A small protein that binds the integron cassette protein VCH-CASS1 has to cope with a chemically mixed surface. The bacterial target offers a β-strand with backbone groups free for hydrogen bonding, flanked by aromatic rings and charges of both signs. Covering the rings means approaching those charges, which are costly to take out of water without a partner. All structures and binding effects here are computed, and none has been measured.

Target: MKSVDYLVRVHLLPQDLALAIKDENDRLYDTAKLYSFLIESNLLWRVWSIDTYGRVWVEINFVNDDDEEEFHTLMLDPGTYKEVEYDTYQVLET

Starting binder, a 65-residue minibinder: MKESDLSPRMQKALKEIIKEWLEDGGNGPVDIYKAFFTDEELKELKSVIASEYGIRDVRLKRKKQ

The two are predicted to dock like this:
Amino acid sequence: MKSVDYLVRVHLLPQDLALAIKDENDRLYDTAKLYSFLIESNLLWRVWSIDTYGRVWVEINFVNDDDEEEFHTLMLDPGTYKEVEYDTYQVLET
Amino acid sequence: MKESDLSPRMQKALKEIIKEWLEDGGNGPVDIYKAFFTDEELKELKSVIASEYGIRDVRLKRKKQ
């Protein structure tokens, strides 16, 4: 069973979200925008939880327009992200 | 996990969560007040929300409405 202590890089917008981002009235529009942000940022994202079907949920925190923190968990579709291994030499040198 | 796999209490909670999401326009993240649920219950809710409703984004809130 996968641990929740790894990072991922998101590189692909799932097909349904790729359609949804073209229509601001699509109920998935905002989700598609958030997913696209993950891709465009090219940042590493921490896996927050793994659900009962083994699906990966990442943690996304930001400050909104009202200066309030928002805490989101976002499910990533299989095949849209890659697990990132970091160099254990860097960990051990401390 | 399916909605029918949840306890009756959690099924009722899910229905209320989805009702509020629809009243807010049925777009964007689903809001869950984490103080009402254990970590295990949150994991179950996220699983059902994604599987049954196709919603990938859950916003965890700390304050009551």
């Amino acid at each position: 069973m996968k641990s929740v202590d790894y990072l991922v890089r998101v590189h692909l917008l799932p097909q349904d979200l790729a359609l949804a981002i073209k229509d601001e009235n699509d109920r998935l529009y905002d989700t598609a925008k958030l997913y696209s942000f993950l891709i465009e940022s090219n940042l590493l994202w921490r896996v927050w939880s793994i659900d009962t079907y083994g699906r990966v949920w990442v943690e996304i925190n930001f400050v909104n327009d009202d200066d309030e923190e928002e805490f989101h968990t976002l499910m990533l579709d299989p095949g849209t992200y890659k697990e990132v291994e970091y160099d254990t030499y860097q960990v051990l040198e401390t | 996990m399916k909605e029918s796999d949840l306890s009756p209490r959690m099924q009722k909670a899910l229905k209320e969560i989805i009702k509020e999401w629809l009243e807010d326009g049925g777009n964007g993240p689903v809001d869950i007040y984490k103080a009402f649920f254990t970590d295990e219950e949150l994991k179950e809710l996220k699983s059902v929300i994604a599987s049954e409703y196709g919603i990938r984004d859950v916003r965890l809130k700390r304050k009551k409405q």

Each variant is compared with the working design, the best so far.

What does V58A/R59K do to the binder's second strand? V58 touches target W57 and pairs its backbone with T73, while R59 lies against target H72 and forms a salt bridge with E70.

Prediction: Binding weakens greatly, and no reliable bound arrangement emerges. Alanine offers less nonpolar surface and lysine has a different charged tip, but either change could be responsible.

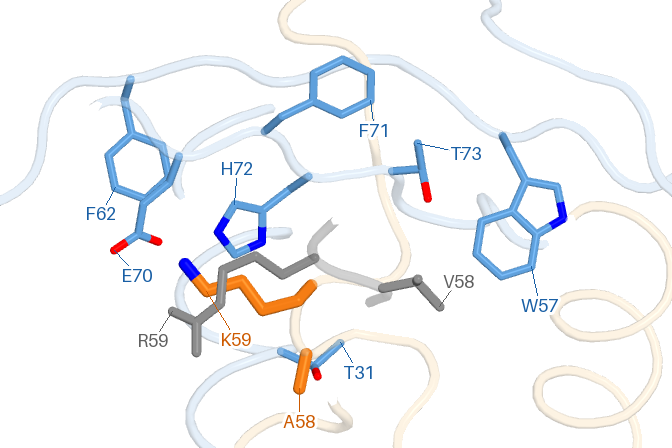
V58A/R59K overlaid on the earlier pose near target W57, E70, H72 and T73, with old side chains gray, new ones orange and target residues blue. Dashes in these pictures mark polar contacts in a single prediction; the text goes by what most predictions agree on, which may be fewer bonds.

What about R59S alone, replacing the arginine that meets target E70 and H72?

Prediction: This is expected to weaken binding. Serine only grazes target F71 and H72, and the salt bridge is gone, suggesting that arginine's reach and charge are useful here.

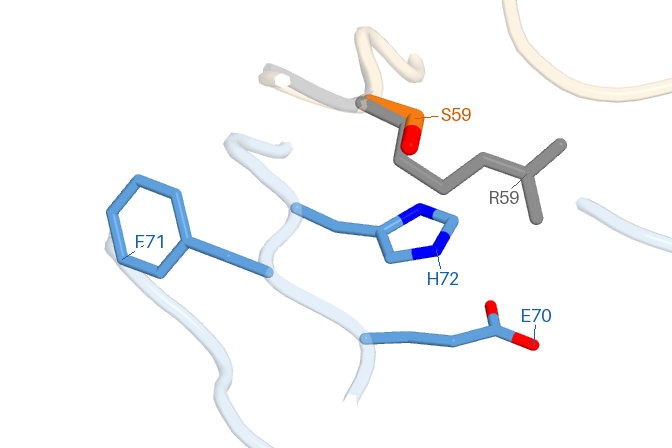
R59S beside target E70, F71 and H72.

How does D57Q/V58A fare? Binder D57 hydrogen-bonds to target H72 and touches L74, and V58 meets target W57 and T73.

Prediction: Binding is much weaker, with no dependable pose. Both variants containing V58A behave this way, which casts suspicion on alanine without isolating it.

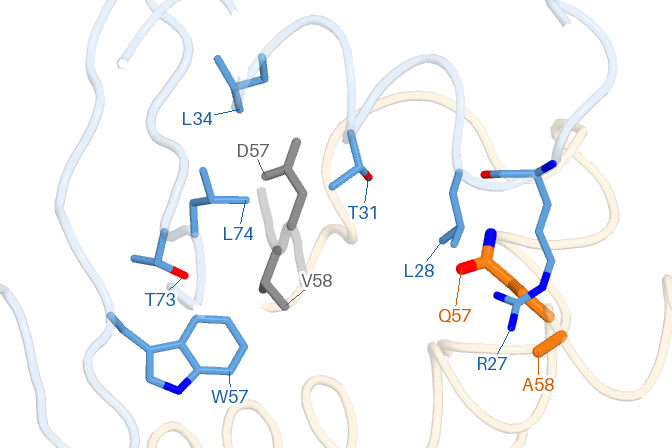
D57Q/V58A on the earlier pose, near target W57, T73 and L74.

Does K2Y matter, at a binder lysine that only brushes target Y53?

Prediction: Binding is essentially unchanged. The tyrosine makes equally scant contact, probably because this position lies at the fringe of the site.

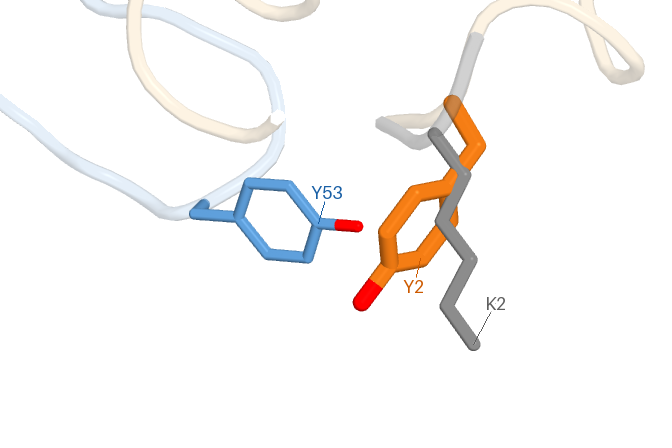
K2Y near target Y53.

What happens with S51D, where the serine on the binder's second helix hydrogen-bonds to target R55?

Prediction: Binding stays about level. Aspartate forms a salt bridge with R55, and binder L60 gains contact with target T73. However, binder S47 loses its backbone bond to R55 and binder D57 leaves target L74, so gains and losses may cancel.

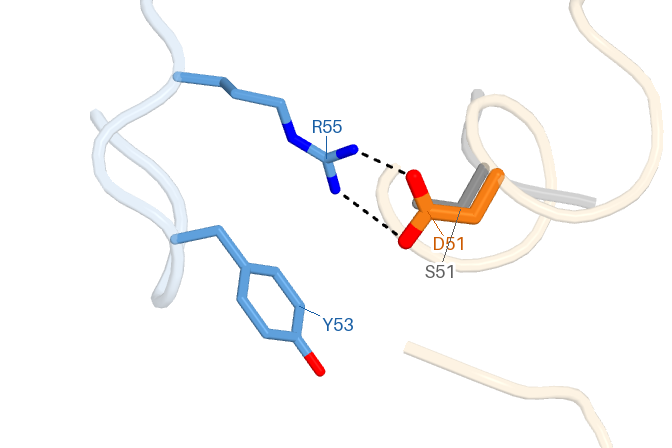
S51D with target Y53 and R55.

How does the target receive G26D/S47H? Binder G26 skims target R27, while S47 touches target D51, hydrogen-bonds to T52 and makes a backbone bond to R55.

Prediction: The pair is predicted to weaken binding. D26 gains a salt bridge with target R27, and binder K43 and K46 reach target W48. But histidine merely rests against T52, and binder M1 and S51 also lose hydrogen bonds. These losses may outweigh the new charge pair.

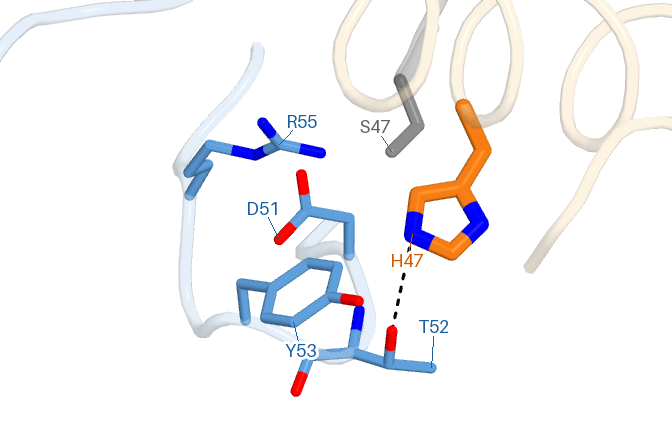
S47H among target D51, T52, Y53 and R55.

What follows from Y53N/R59E? The binder's Y53 makes a backbone hydrogen bond to target R27, and R59 pairs with target E70.

Prediction: Binding weakens sharply, and the binder cannot be placed with confidence. A glutamate facing E70 could turn attraction into repulsion, though Y53N may contribute too.

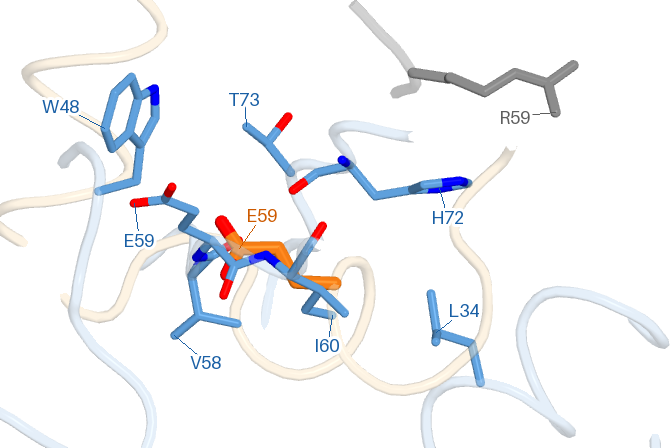
R59E overlaid on the earlier pose, near target H72 and T73.

What if S51L puts a nonpolar side chain where the binder's serine bonds to target R55?

Prediction: There is little change in binding. Leucine leans on target Y53 instead. With serine, aspartate and leucine all comparable, this position appears tolerant.

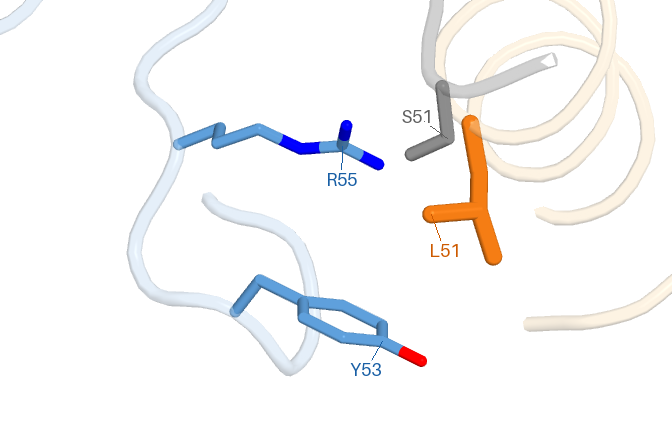
S51L with target Y53 and R55.

What is the effect of G28N, at a binder loop glycine that makes only glancing contact with target R27 and D30?

Prediction: A large weakening of binding follows, with no trustworthy pose. The sparse contacts do not explain it. Glycine may allow a backbone shape or a close approach that a side chain obstructs.

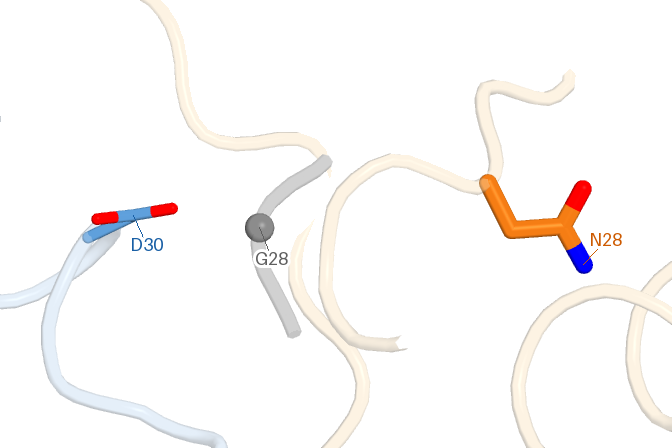
G28N on the earlier pose, near target D30.

How do the tyrosines of R56Y/R59Y compare with arginines? Binder R56 forms salt bridges with target D16 and D77, touches L17, T31 and M75, and pairs its backbone with M75. R59 meets target E70 and H72.

Prediction: Binding falls off steeply, leaving the pose uncertain. Neutral tyrosine cannot balance the acids at either site, a plausible cause.

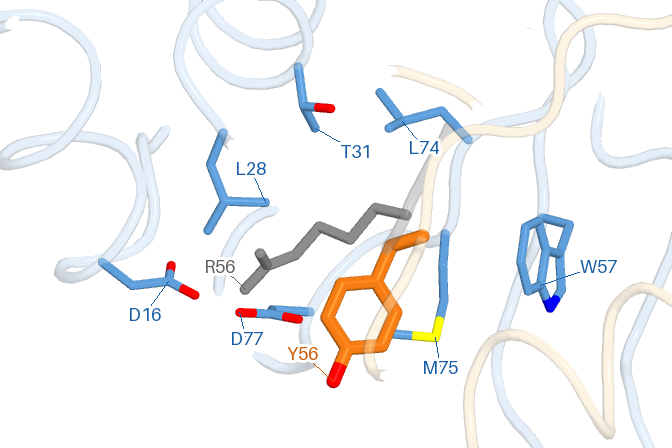
R56Y near target D16, M75 and D77.

And G28K/R56M? This replaces the binder glycine near target D30 and the arginine that engages target D16 and D77.

Prediction: The variant is expected to bind far more weakly, and no clear pose appears. Methionine has length but no charge. Yet replacing G28 was already damaging alone, so the cost of R56M is unknown.

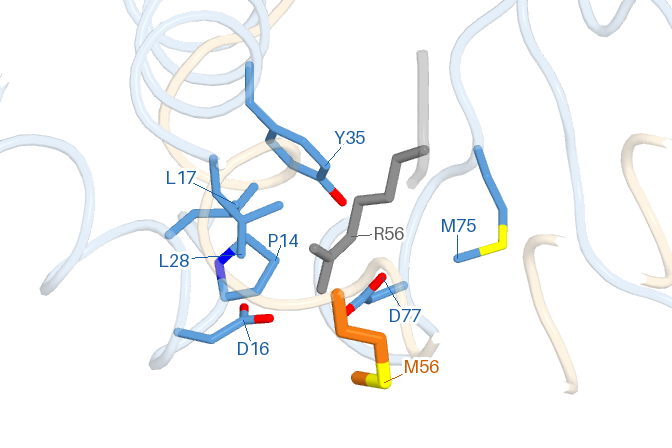
R56M laid onto the earlier pose, near target D16, L17, M75 and D77.

What does S47E do at the binder serine that contacts target D51, T52 and R55?

Prediction: The change is predicted to strengthen binding, and this variant becomes the working design. Glutamate hydrogen-bonds to both the side chain and backbone of target T52, reaches Y53 and keeps the backbone bond to R55. Binder K43 and K46 gain contact with target W48, though V58 loses a bond to T73. The closer fit around T52 apparently outweighs having a like charge beside target D51.

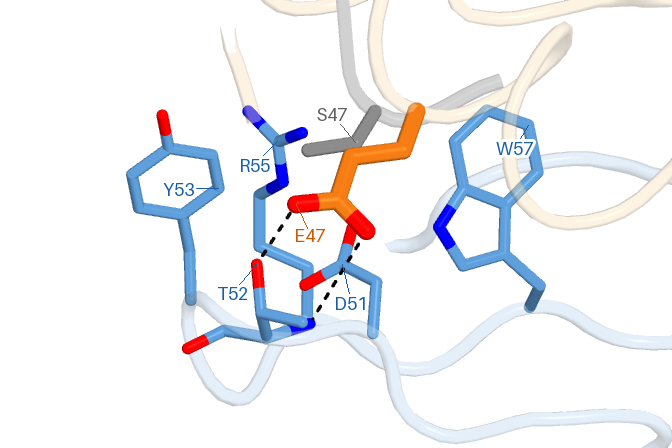
S47E among target D51, T52, Y53 and R55.

How does E47Y compare, with a ring replacing the glutamate bonded to target T52?

Prediction: Binding weakens markedly. Tyrosine hydrogen-bonds to target S49 and lies against D51 and W57, giving up T52, Y53 and R55. Relief from the like charge seems not to repay those losses.

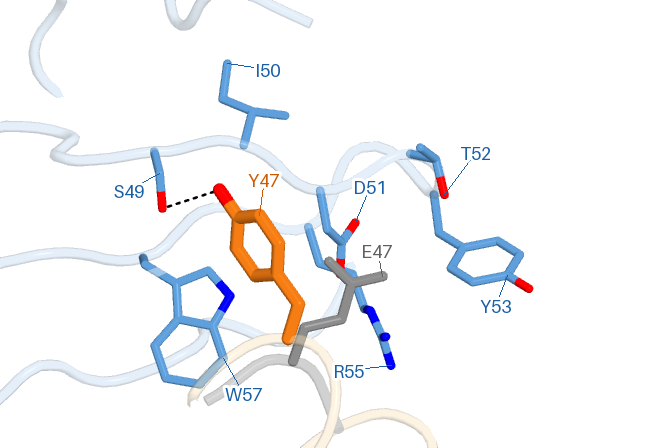
E47Y near target S49, D51, T52 and W57.

What about M1E/E47K? Binder M1 makes a backbone bond to target Y53, and E47 bonds to T52 next to the acidic D51.

Prediction: Much weaker binding results. Lysine ends up against target W48 instead of pairing with D51, E1 has no lasting contact, and binder K46 trades target S49 and W57 for T73. Losing the T52 bonds is a likely factor, although the changes cannot be separated.

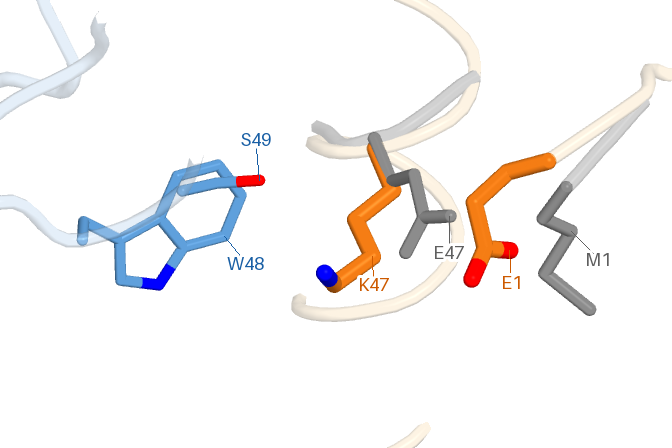
M1E/E47K near target W48 and S49, with the old binder laid onto the new pose.

Where does M1Q/R56F lead? It alters the binder's first residue, bonded to target Y53, and its arginine at target D16 and D77.

Prediction: It is expected to weaken binding greatly, with no convincing placement. Phenylalanine would leave those acids without their partner, though M1Q may share the blame.

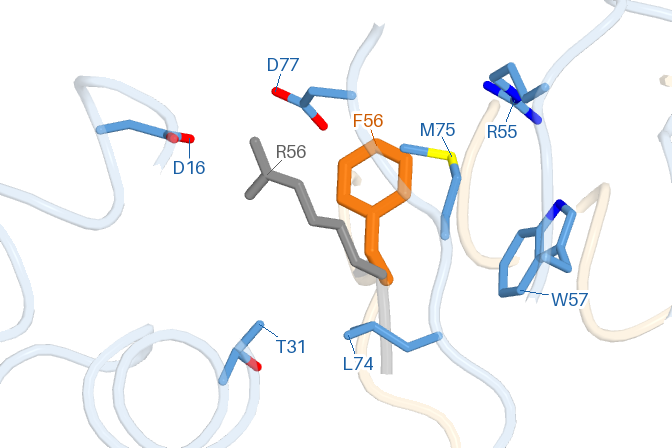
R56F on the earlier pose, near target D16, M75 and D77.

What comes of V58Y? In the working design, this valine touches target T73 and pairs with its backbone.

Prediction: Binding weakens. Tyrosine keeps the backbone pairing and touches target W57, but binder K46 switches from target S49 to T73, and E47 loses its bond to T52's backbone. The larger ring may nudge the binder's helix out of place.

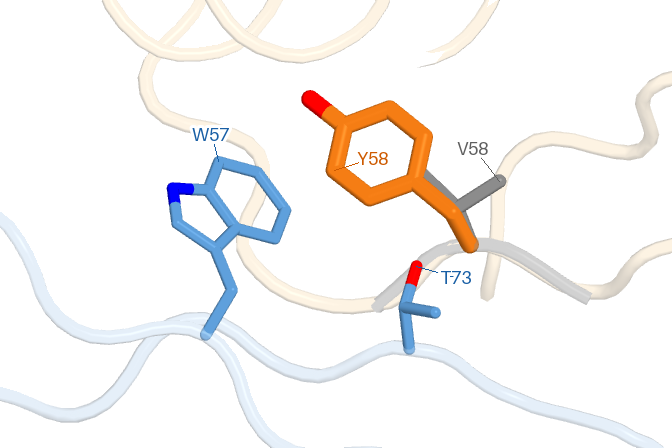
V58Y with target W57 and T73.

How does P29Y/R56V turn out? Binder P29 rests on target H72, while R56 reaches target D16 and D77.

Prediction: Binding drops substantially, and the pose is unresolved. Valine lacks arginine's reach and charge, and removing proline could also reshape its loop.

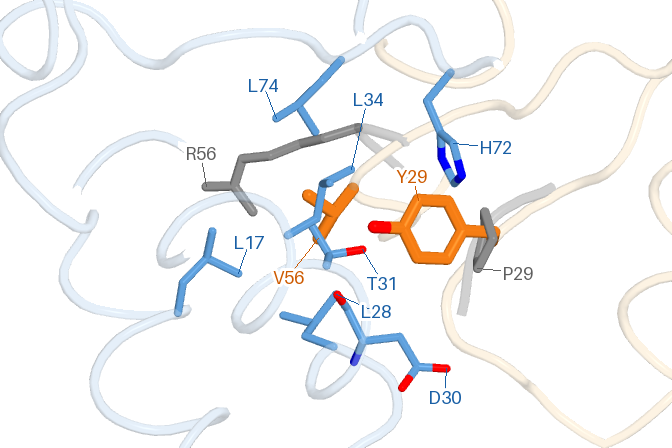
P29Y/R56V overlaid on the earlier pose, near target L17, T31, H72 and L74.

What does D39I/A50E bring to the binder's second helix? D39 hardly meets target W48, and A50 sits against target W57.

Prediction: The combination weakens binding considerably. I39 finds no stable contact. E50 still touches W57 and forms a salt bridge with target R55, but binder E47 loses its backbone bond to R55 and V58 loses side-chain contact with target T73. Crowding by glutamate is possible, but was not tested alone.

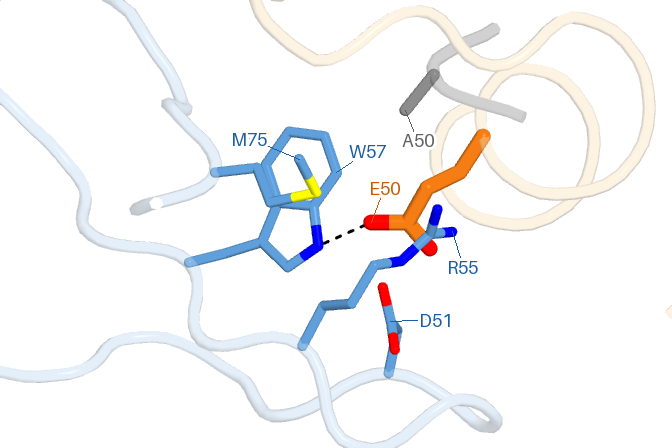
A50E beside target R55 and W57.

What is the result of N27K/K46V? Binder N27 lies against target R27, and K46 touches target W48 and W57 while hydrogen-bonding to S49.

Prediction: Together they are predicted to strengthen binding, and both join the working design. K27 still touches R27, and valine keeps W48 and W57 without the S49 bond. Binder L60 gains contact with target F71, while R56 leaves T31. A compact nonpolar group may suit the tryptophans better than lysine, but neither change can be credited alone.

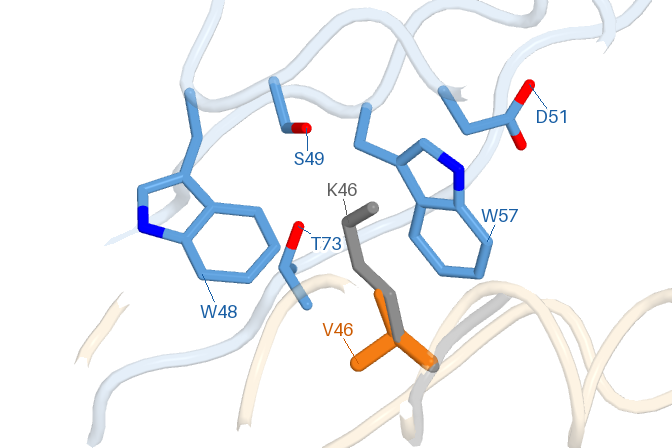
K46V near target W48, S49 and W57.

The best design overall carries N27K/K46V/S47E. It has a confidently modelled interface and is predicted to bind much more strongly than the start.

Final binder: MKESDLSPRMQKALKEIIKEWLEDGGKGPVDIYKAFFTDEELKELVEVIASEYGIRDVRLKRKKQ

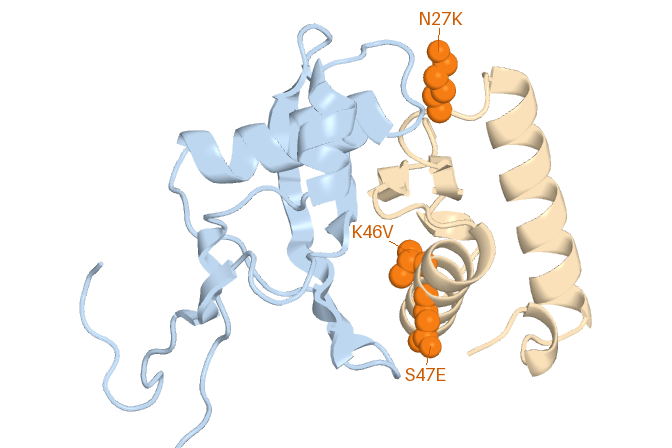
The final complex, with the target pale blue, the binder pale orange and side chains that differ from the start shown as orange spheres.

For this target, the predictions favor a binder whose R56, V58 and L60 pair backbones with target M75, T73 and F71. They favor arginine at binder position 59 for target E70, and probably at 56 for target D16 and D77, although R56 was never changed alone. Position 58 does best with valine rather than a bulky ring or, on less certain evidence, alanine.

On the binder's helix, they favor glutamate at 47 bonding to target T52, and are consistent with small nonpolar residues at 46 and 50 against the target's tryptophans. Binder positions 2 and 51 appear flexible. The predictions argue against replacing binder G28, putting tyrosine at 47, or adding a salt bridge at the expense of existing hydrogen bonds.